Biochemist: The target is a GIY-YIG nuclease superfamily protein from Bacteroidota: MFTVYILYSHKFNQIYIGYTSDLPNRFLSHNELATKGHTIKYRPWVIAYTEEYQSKTEAIKRENYLKSTQGRKFARDIIQEKFDSPDG

The starting nanobody, numbered sequentially along its chain, is: QVQLQESGGGLVQPGGSLRLSCAASGFTFSSYYMYWVRQAPEKGLEWVSTIFLKGGLKYYKDSVKGRFTVSRDNAKNTLYLQMNSLKPEDAAQYYCATDLIEGGKVRSYRGQGTQVTVSS

Computed backbone of the complex, before any changes:
Amino acid sequence: MFTVYILYSHKFNQIYIGYTSDLPNRFLSHNELATKGHTIKYRPWVIAYTEEYQSKTEAIKRENYLKSTQGRKFARDIIQEKFDSPDG
Amino acid sequence: QVQLQESGGGLVQPGGSLRLSCAASGFTFSSYYMYWVRQAPEKGLEWVSTIFLKGGLKYYKDSVKGRFTVSRDNAKNTLYLQMNSLKPEDAAQYYCATDLIEGGKVRSYRGQGTQVTVSS
């Protein structure tokens, strides 16, 4: 089981898109445990959206779509709907 | 059922202090981050602060850093926001919130809020 996820940083108005087979531990790494990596700069993160896939290949395909221009618009629309943030 | 109930709001003068509480039930409180958002009239929700599972890792919106302190008591399933040096721009309905994973999907919960009013 693979989870494709969208994280949002309210503090920095940033989106992160990824996939994992272990969302709780991966999320903890993004927000607390990792000492290197891009997402450390934009802590804290909240989980805005998830989708589950049985296939790693399909999860990667979805992740790549969400990182595209159309996919990031979808992600921003979800963020705006969920959090009603001024200017996102 | 998940319930979040804020309390502790009220009317204070500029420079005053309030302590908000958020009583949580219906989920394993200690397994989830908690955060505070606020909404002033005719404005969207504004993030204020986030606290992680064990309470040691905390984050603040820049405009409240140094004045607000978020904390949690996992034994009492309660989230707190200590607000000092309150300013008129802090006046808002304050909500506690969390995001749970249910059935493989994220579901967000927010309480009904507590009003903070700052006026001379």

Structural biologist: All structures and binding effects here are model predictions, and experiments might show something different.

Biochemist: What does Y33R in the nanobody's CDR1 do?

Structural biologist: It underperforms badly in silico. Y33 rests against target F27 and V46 and hydrogen-bonds to the I47 backbone, whereas the mutant has no reliable placement. Arginine probably cannot reproduce that fit.

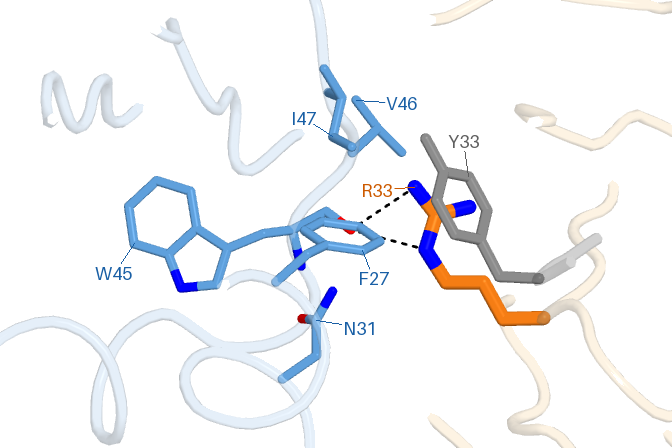
Y33R near target F27, V46 and I47, with the old side chain gray, the new orange and target residues blue. The close-ups each come from a single predicted structure, whose polar contacts are dashed; only those that persist from model to model count as bonds in the text.

Biochemist: And D99V, in CDR3?

Structural biologist: This also falls far below the starting design. D99 forms a salt bridge with target K82. Valine has no charge to offer, which may be why the model cannot settle on a complex.

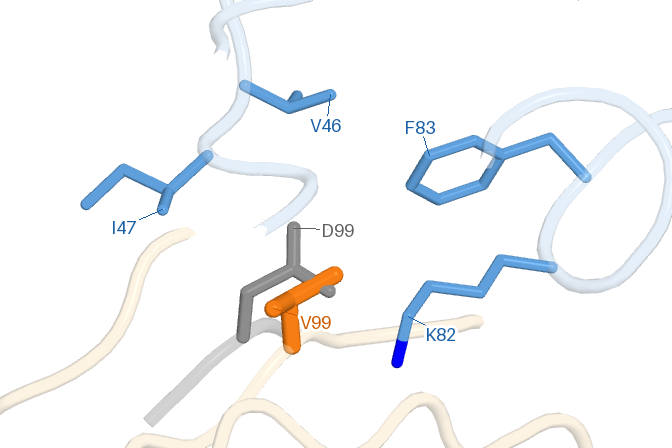
D99V beside target I47 and K82.

Biochemist: What about I101V with G104R, in the same loop?

Structural biologist: The pair underperforms. I101 contacts target L23 and I47, and the G104 backbone hydrogen-bonds to target T50. The mutant's placement is uncertain, and neither mutation can be blamed individually.

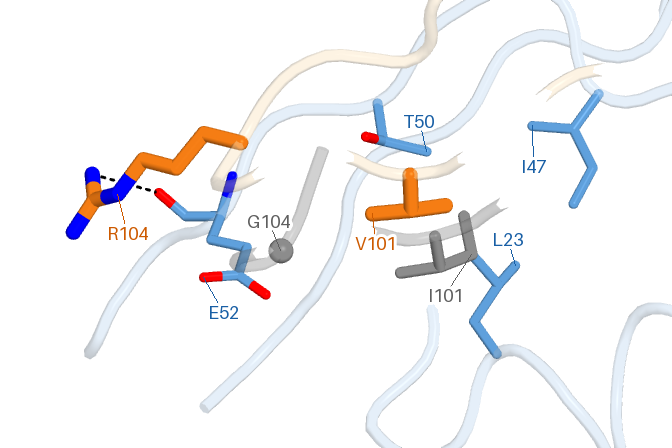
I101V and G104R with target L23, I47, T50 and E52.

Biochemist: How does Y33F fare?

Structural biologist: It underperforms by a wide margin, with no dependable pose. Phenylalanine keeps the ring and lacks only the hydroxyl, suggesting that the hydrogen bond to target I47 matters greatly.

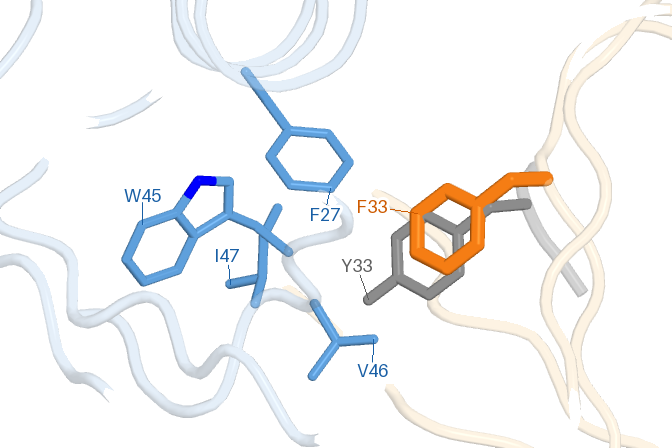
Y33F near target F27, V46 and I47.

Biochemist: And L53R, in CDR2?

Structural biologist: It outperforms the start in silico and becomes the working design. Leucine only grazes target E32. Arginine forms a salt bridge with it and lies against target L28, so both length and positive charge seem useful.

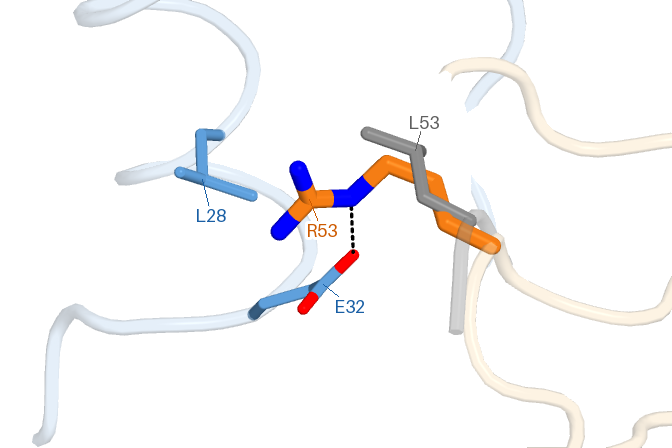
L53R beside target L28 and E32.

Biochemist: What does V106H do in CDR3?

Structural biologist: The mutant underperforms the working design. Valine nestles against target I47, Y49 and T50, with a backbone hydrogen bond to T50. Histidine gains a bond to the I47 backbone but loses the T50 bond and Y49 contact, apparently a poor trade along this strand.

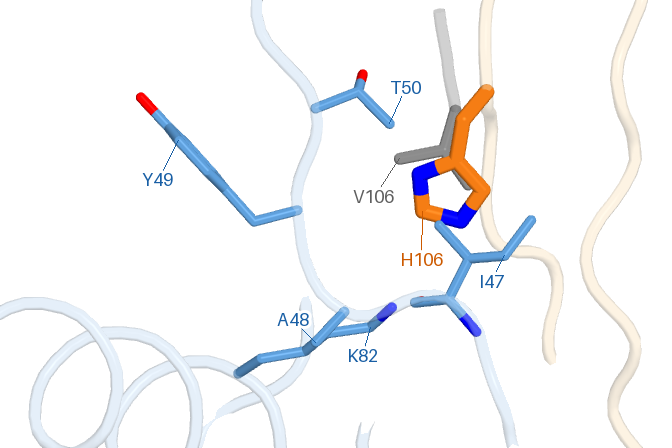
V106H with target I47, Y49 and T50.

Biochemist: How about F52W, in CDR2?

Structural biologist: It underperforms in silico. Phenylalanine touches target N31, E32 and P44. Tryptophan exchanges P44 for F27 and hydrogen-bonds to E32, but nanobody R53 loses its contact with target L28. The larger ring may disturb its neighbor.

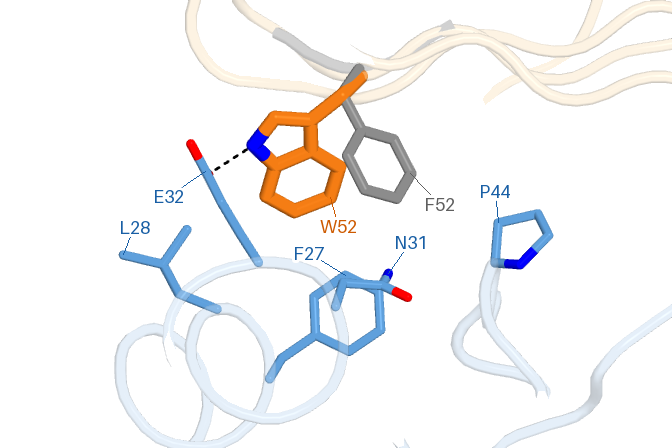
F52W among target F27, L28, N31, E32 and P44.

Biochemist: And Y35W, in CDR1?

Structural biologist: That mutant underperforms severely. Y35 sits against target V46, while tryptophan yields no trustworthy pose, perhaps because there is too little room for it.

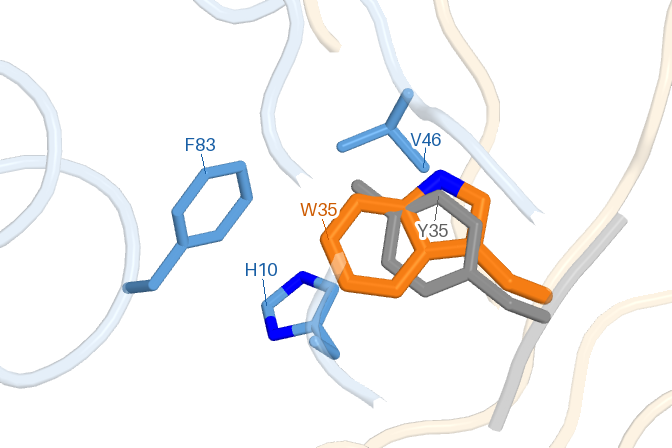
Y35W near target H10, V46 and F83.

Biochemist: What happens with L57T in CDR2 plus K105R in CDR3?

Structural biologist: Together they outperform the working design, and both are carried forward. At this stage, neither leucine nor threonine at 57 touches the target consistently, and both lysine and arginine at 105 lie against target E52. These contacts don't explain the gain or show which mutation supplies it.

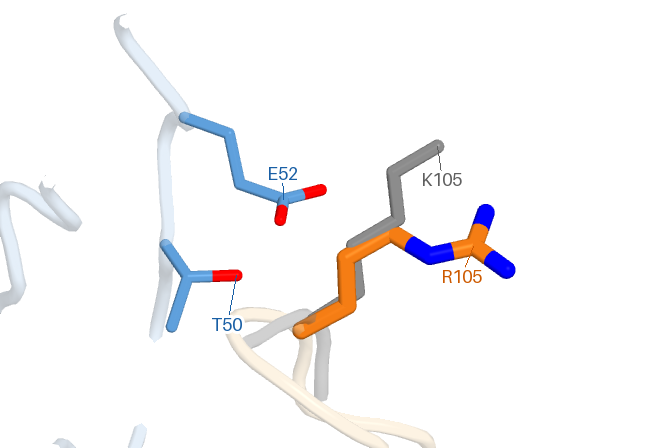
K105R beside target T50 and E52.

Biochemist: What about Y59D, in CDR2?

Structural biologist: It underperforms. Tyrosine leans on target R43 and P44. Aspartate keeps P44 and forms a salt bridge with target K11, but nanobody Y60 and D62 lose their backbone hydrogen bond and salt bridge to that lysine. The new charge seems to compete for a partner already engaged.

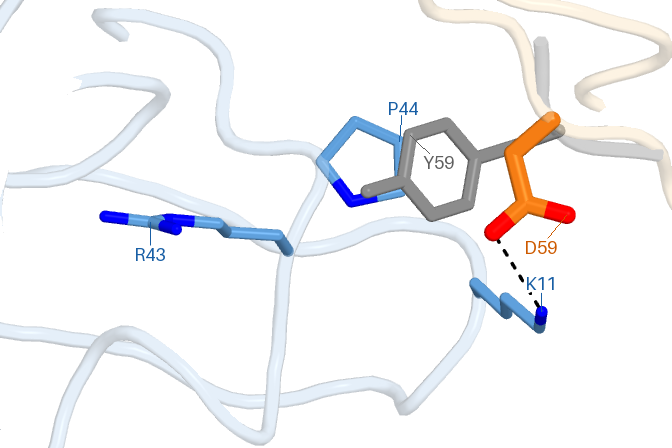
Y59D with target K11, R43 and P44.

Biochemist: How does F52L fare?

Structural biologist: Leucine outperforms phenylalanine in silico and joins the working design. It keeps the contact with target E32 while giving up N31 and P44, so contacts alone don't explain the gain. Given the tryptophan result, a smaller side chain may fit better beside nanobody R53.

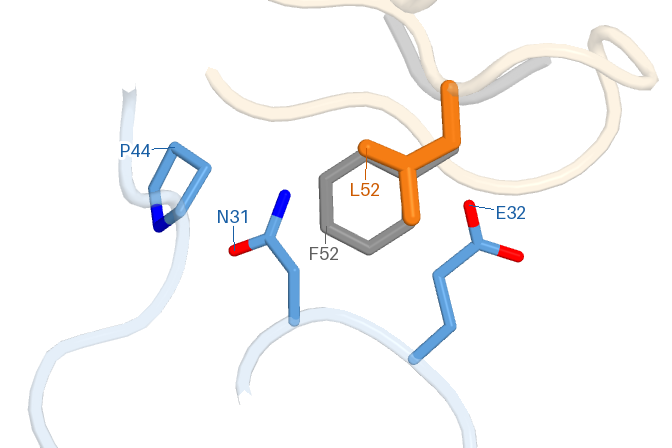
F52L near target N31, E32 and P44.

Biochemist: And S31D, in CDR1?

Structural biologist: It comes out about level, so S31 stays. Neither residue makes a lasting contact with the target, which probably explains the indifference.

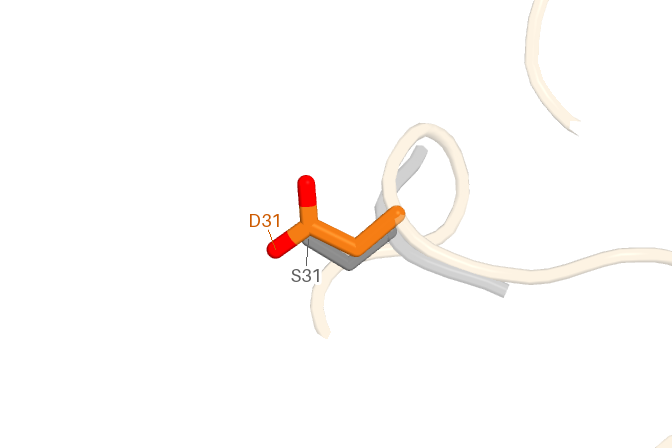
S31D, with no target residue close enough to draw.

Biochemist: What does Y35D do?

Structural biologist: It underperforms heavily. Aspartate only brushes target V46, and nanobody V106 loses its contact with target Y49 and its backbone bond to target T50. With tryptophan also faring poorly, this spot appears to suit a ring of tyrosine's size.

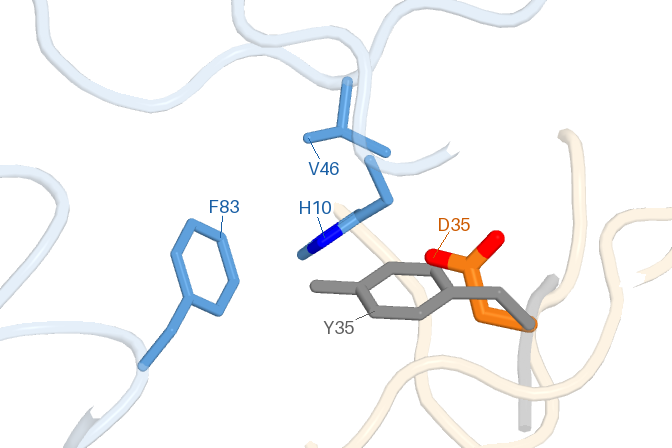
Y35D beside target H10, V46 and F83.

Biochemist: What about Y33R combined with T50P in CDR2?

Structural biologist: The combination lands far below the working design and cannot be placed reliably. Nanobody T50 normally touches target P44. Proline might distort the backbone, but Y33R is very damaging alone, so proline's share is unknown.

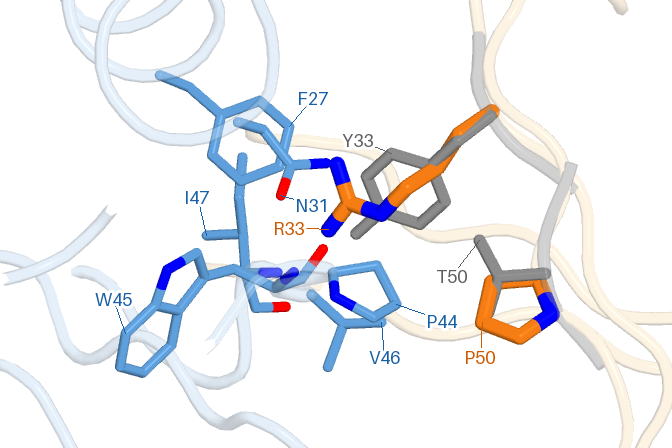
Y33R and T50P laid onto the earlier design's pose, near target F27, P44, V46 and I47.

Biochemist: And R53Y?

Structural biologist: In silico, it underperforms sharply. Tyrosine still reaches target L28 but loses the E32 salt bridge. Contacts shift elsewhere too: the nanobody gains some with target P44, N31 and A48, while I101 leaves target L23 and P24 and G104 loses its bond to target T3. As with leucine, the missing charge is a likely cause.

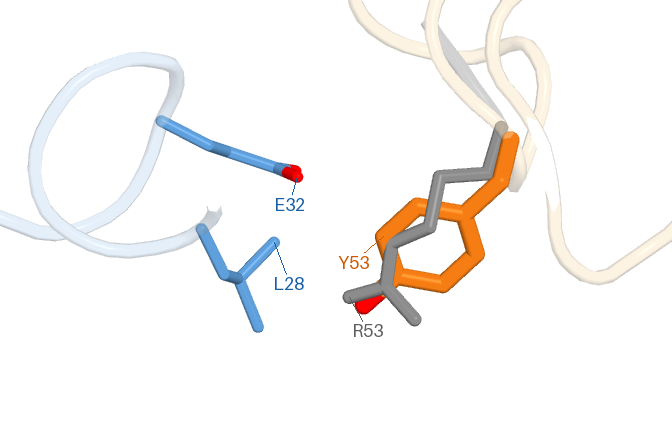
R53Y with target L28 and E32.

Biochemist: How does G104A do?

Structural biologist: It roughly matches the working design, which keeps glycine. The G104 backbone now hydrogen-bonds to target T3, T50 and E52. Alanine retains only the T3 bond but rests against E52, which may compensate.

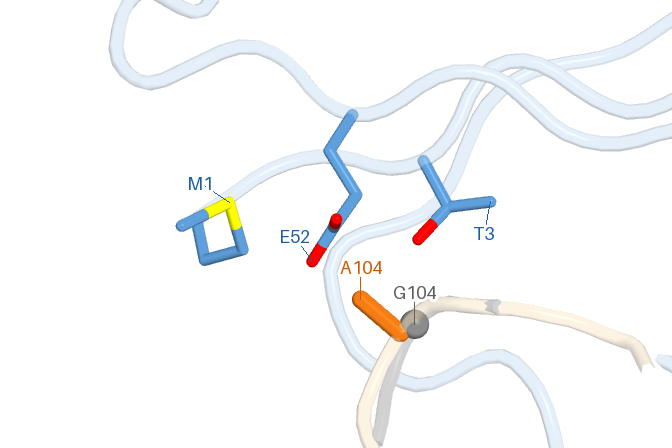
G104A near target M1, T3 and E52.

Biochemist: What about Y33K with S108W in CDR3?

Structural biologist: This mutant underperforms greatly. Lysine touches target F27 and N31, without tyrosine's V46 contact or I47 bond. Tryptophan presses against target K82, where serine made a hydrogen bond. Nanobody D99 swaps its K82 salt bridge for a bond to the target I47 backbone, while G104 and V106 lose contact with target T3 and Y49, respectively. Losing Y33 could account for the drop, but S108W may contribute.

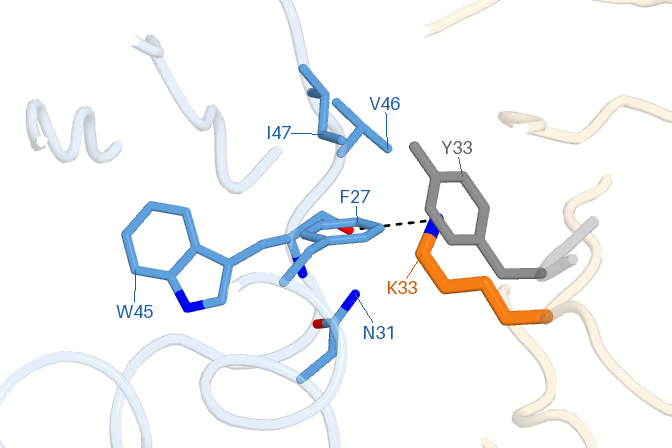
Y33K among target F27, N31, V46 and I47.

Biochemist: And Y33N with G104I?

Structural biologist: It underperforms by a large margin, and no credible pose emerges. Asparagine lacks the ring that meets target F27 and V46, and isoleucine might crowd the backbone bonds at 104. Their effects cannot be separated.

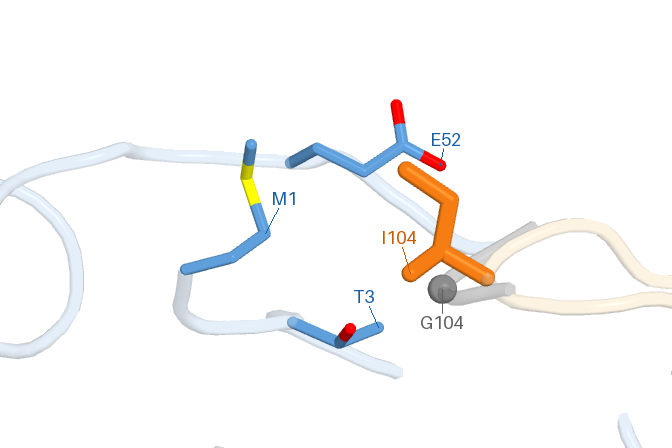
G104I beside target M1, T3 and E52.

Biochemist: Which design comes out best overall?

Structural biologist: The one carrying F52L, L53R, L57T and K105R, which far outperforms the start in silico and has a confidently predicted interface: QVQLQESGGGLVQPGGSLRLSCAASGFTFSSYYMYWVRQAPEKGLEWVSTILRKGGTKYYKDSVKGRFTVSRDNAKNTLYLQMNSLKPEDAAQYYCATDLIEGGRVRSYRGQGTQVTVSS

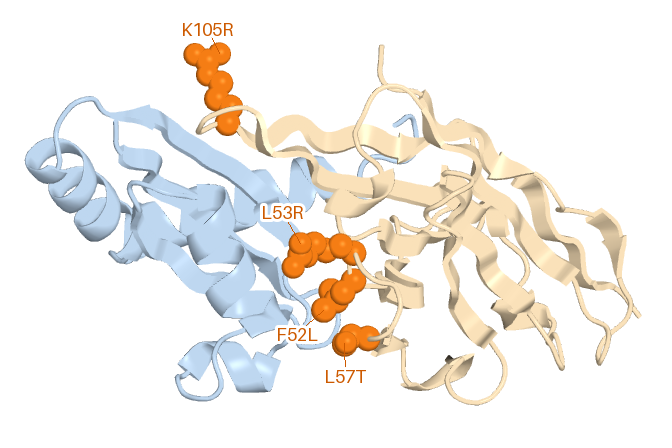
The final complex, with the target pale blue, the nanobody pale orange and side chains that differ from the start as orange spheres.

Biochemist: So what does this target want from a binder?

Structural biologist: The predictions favor tyrosines at nanobody positions 33 and 35, against the hydrophobic surface around target V46, with Y33 also bonding to the target's backbone. They favor valine over histidine at 106, along the target strand from I47 to T50.

Around that core, they favor matched charges: nanobody D99 opposite target K82, and R53 opposite target E32. In the final model, nanobody D62 also pairs with target K11 and R105 with target E52, although the benefit of K105R is seen only together with L57T. Leucine is preferred to the larger rings at 52, and tyrosine to aspartate at 59, while 31 tolerates aspartate and 104 tolerates alanine.

The changes to avoid are replacing either core tyrosine, removing the charge at 53 or 99, and adding bulk at 35 or 52. A new hydrogen bond or salt bridge is no guarantee of better predicted binding when it costs existing contacts.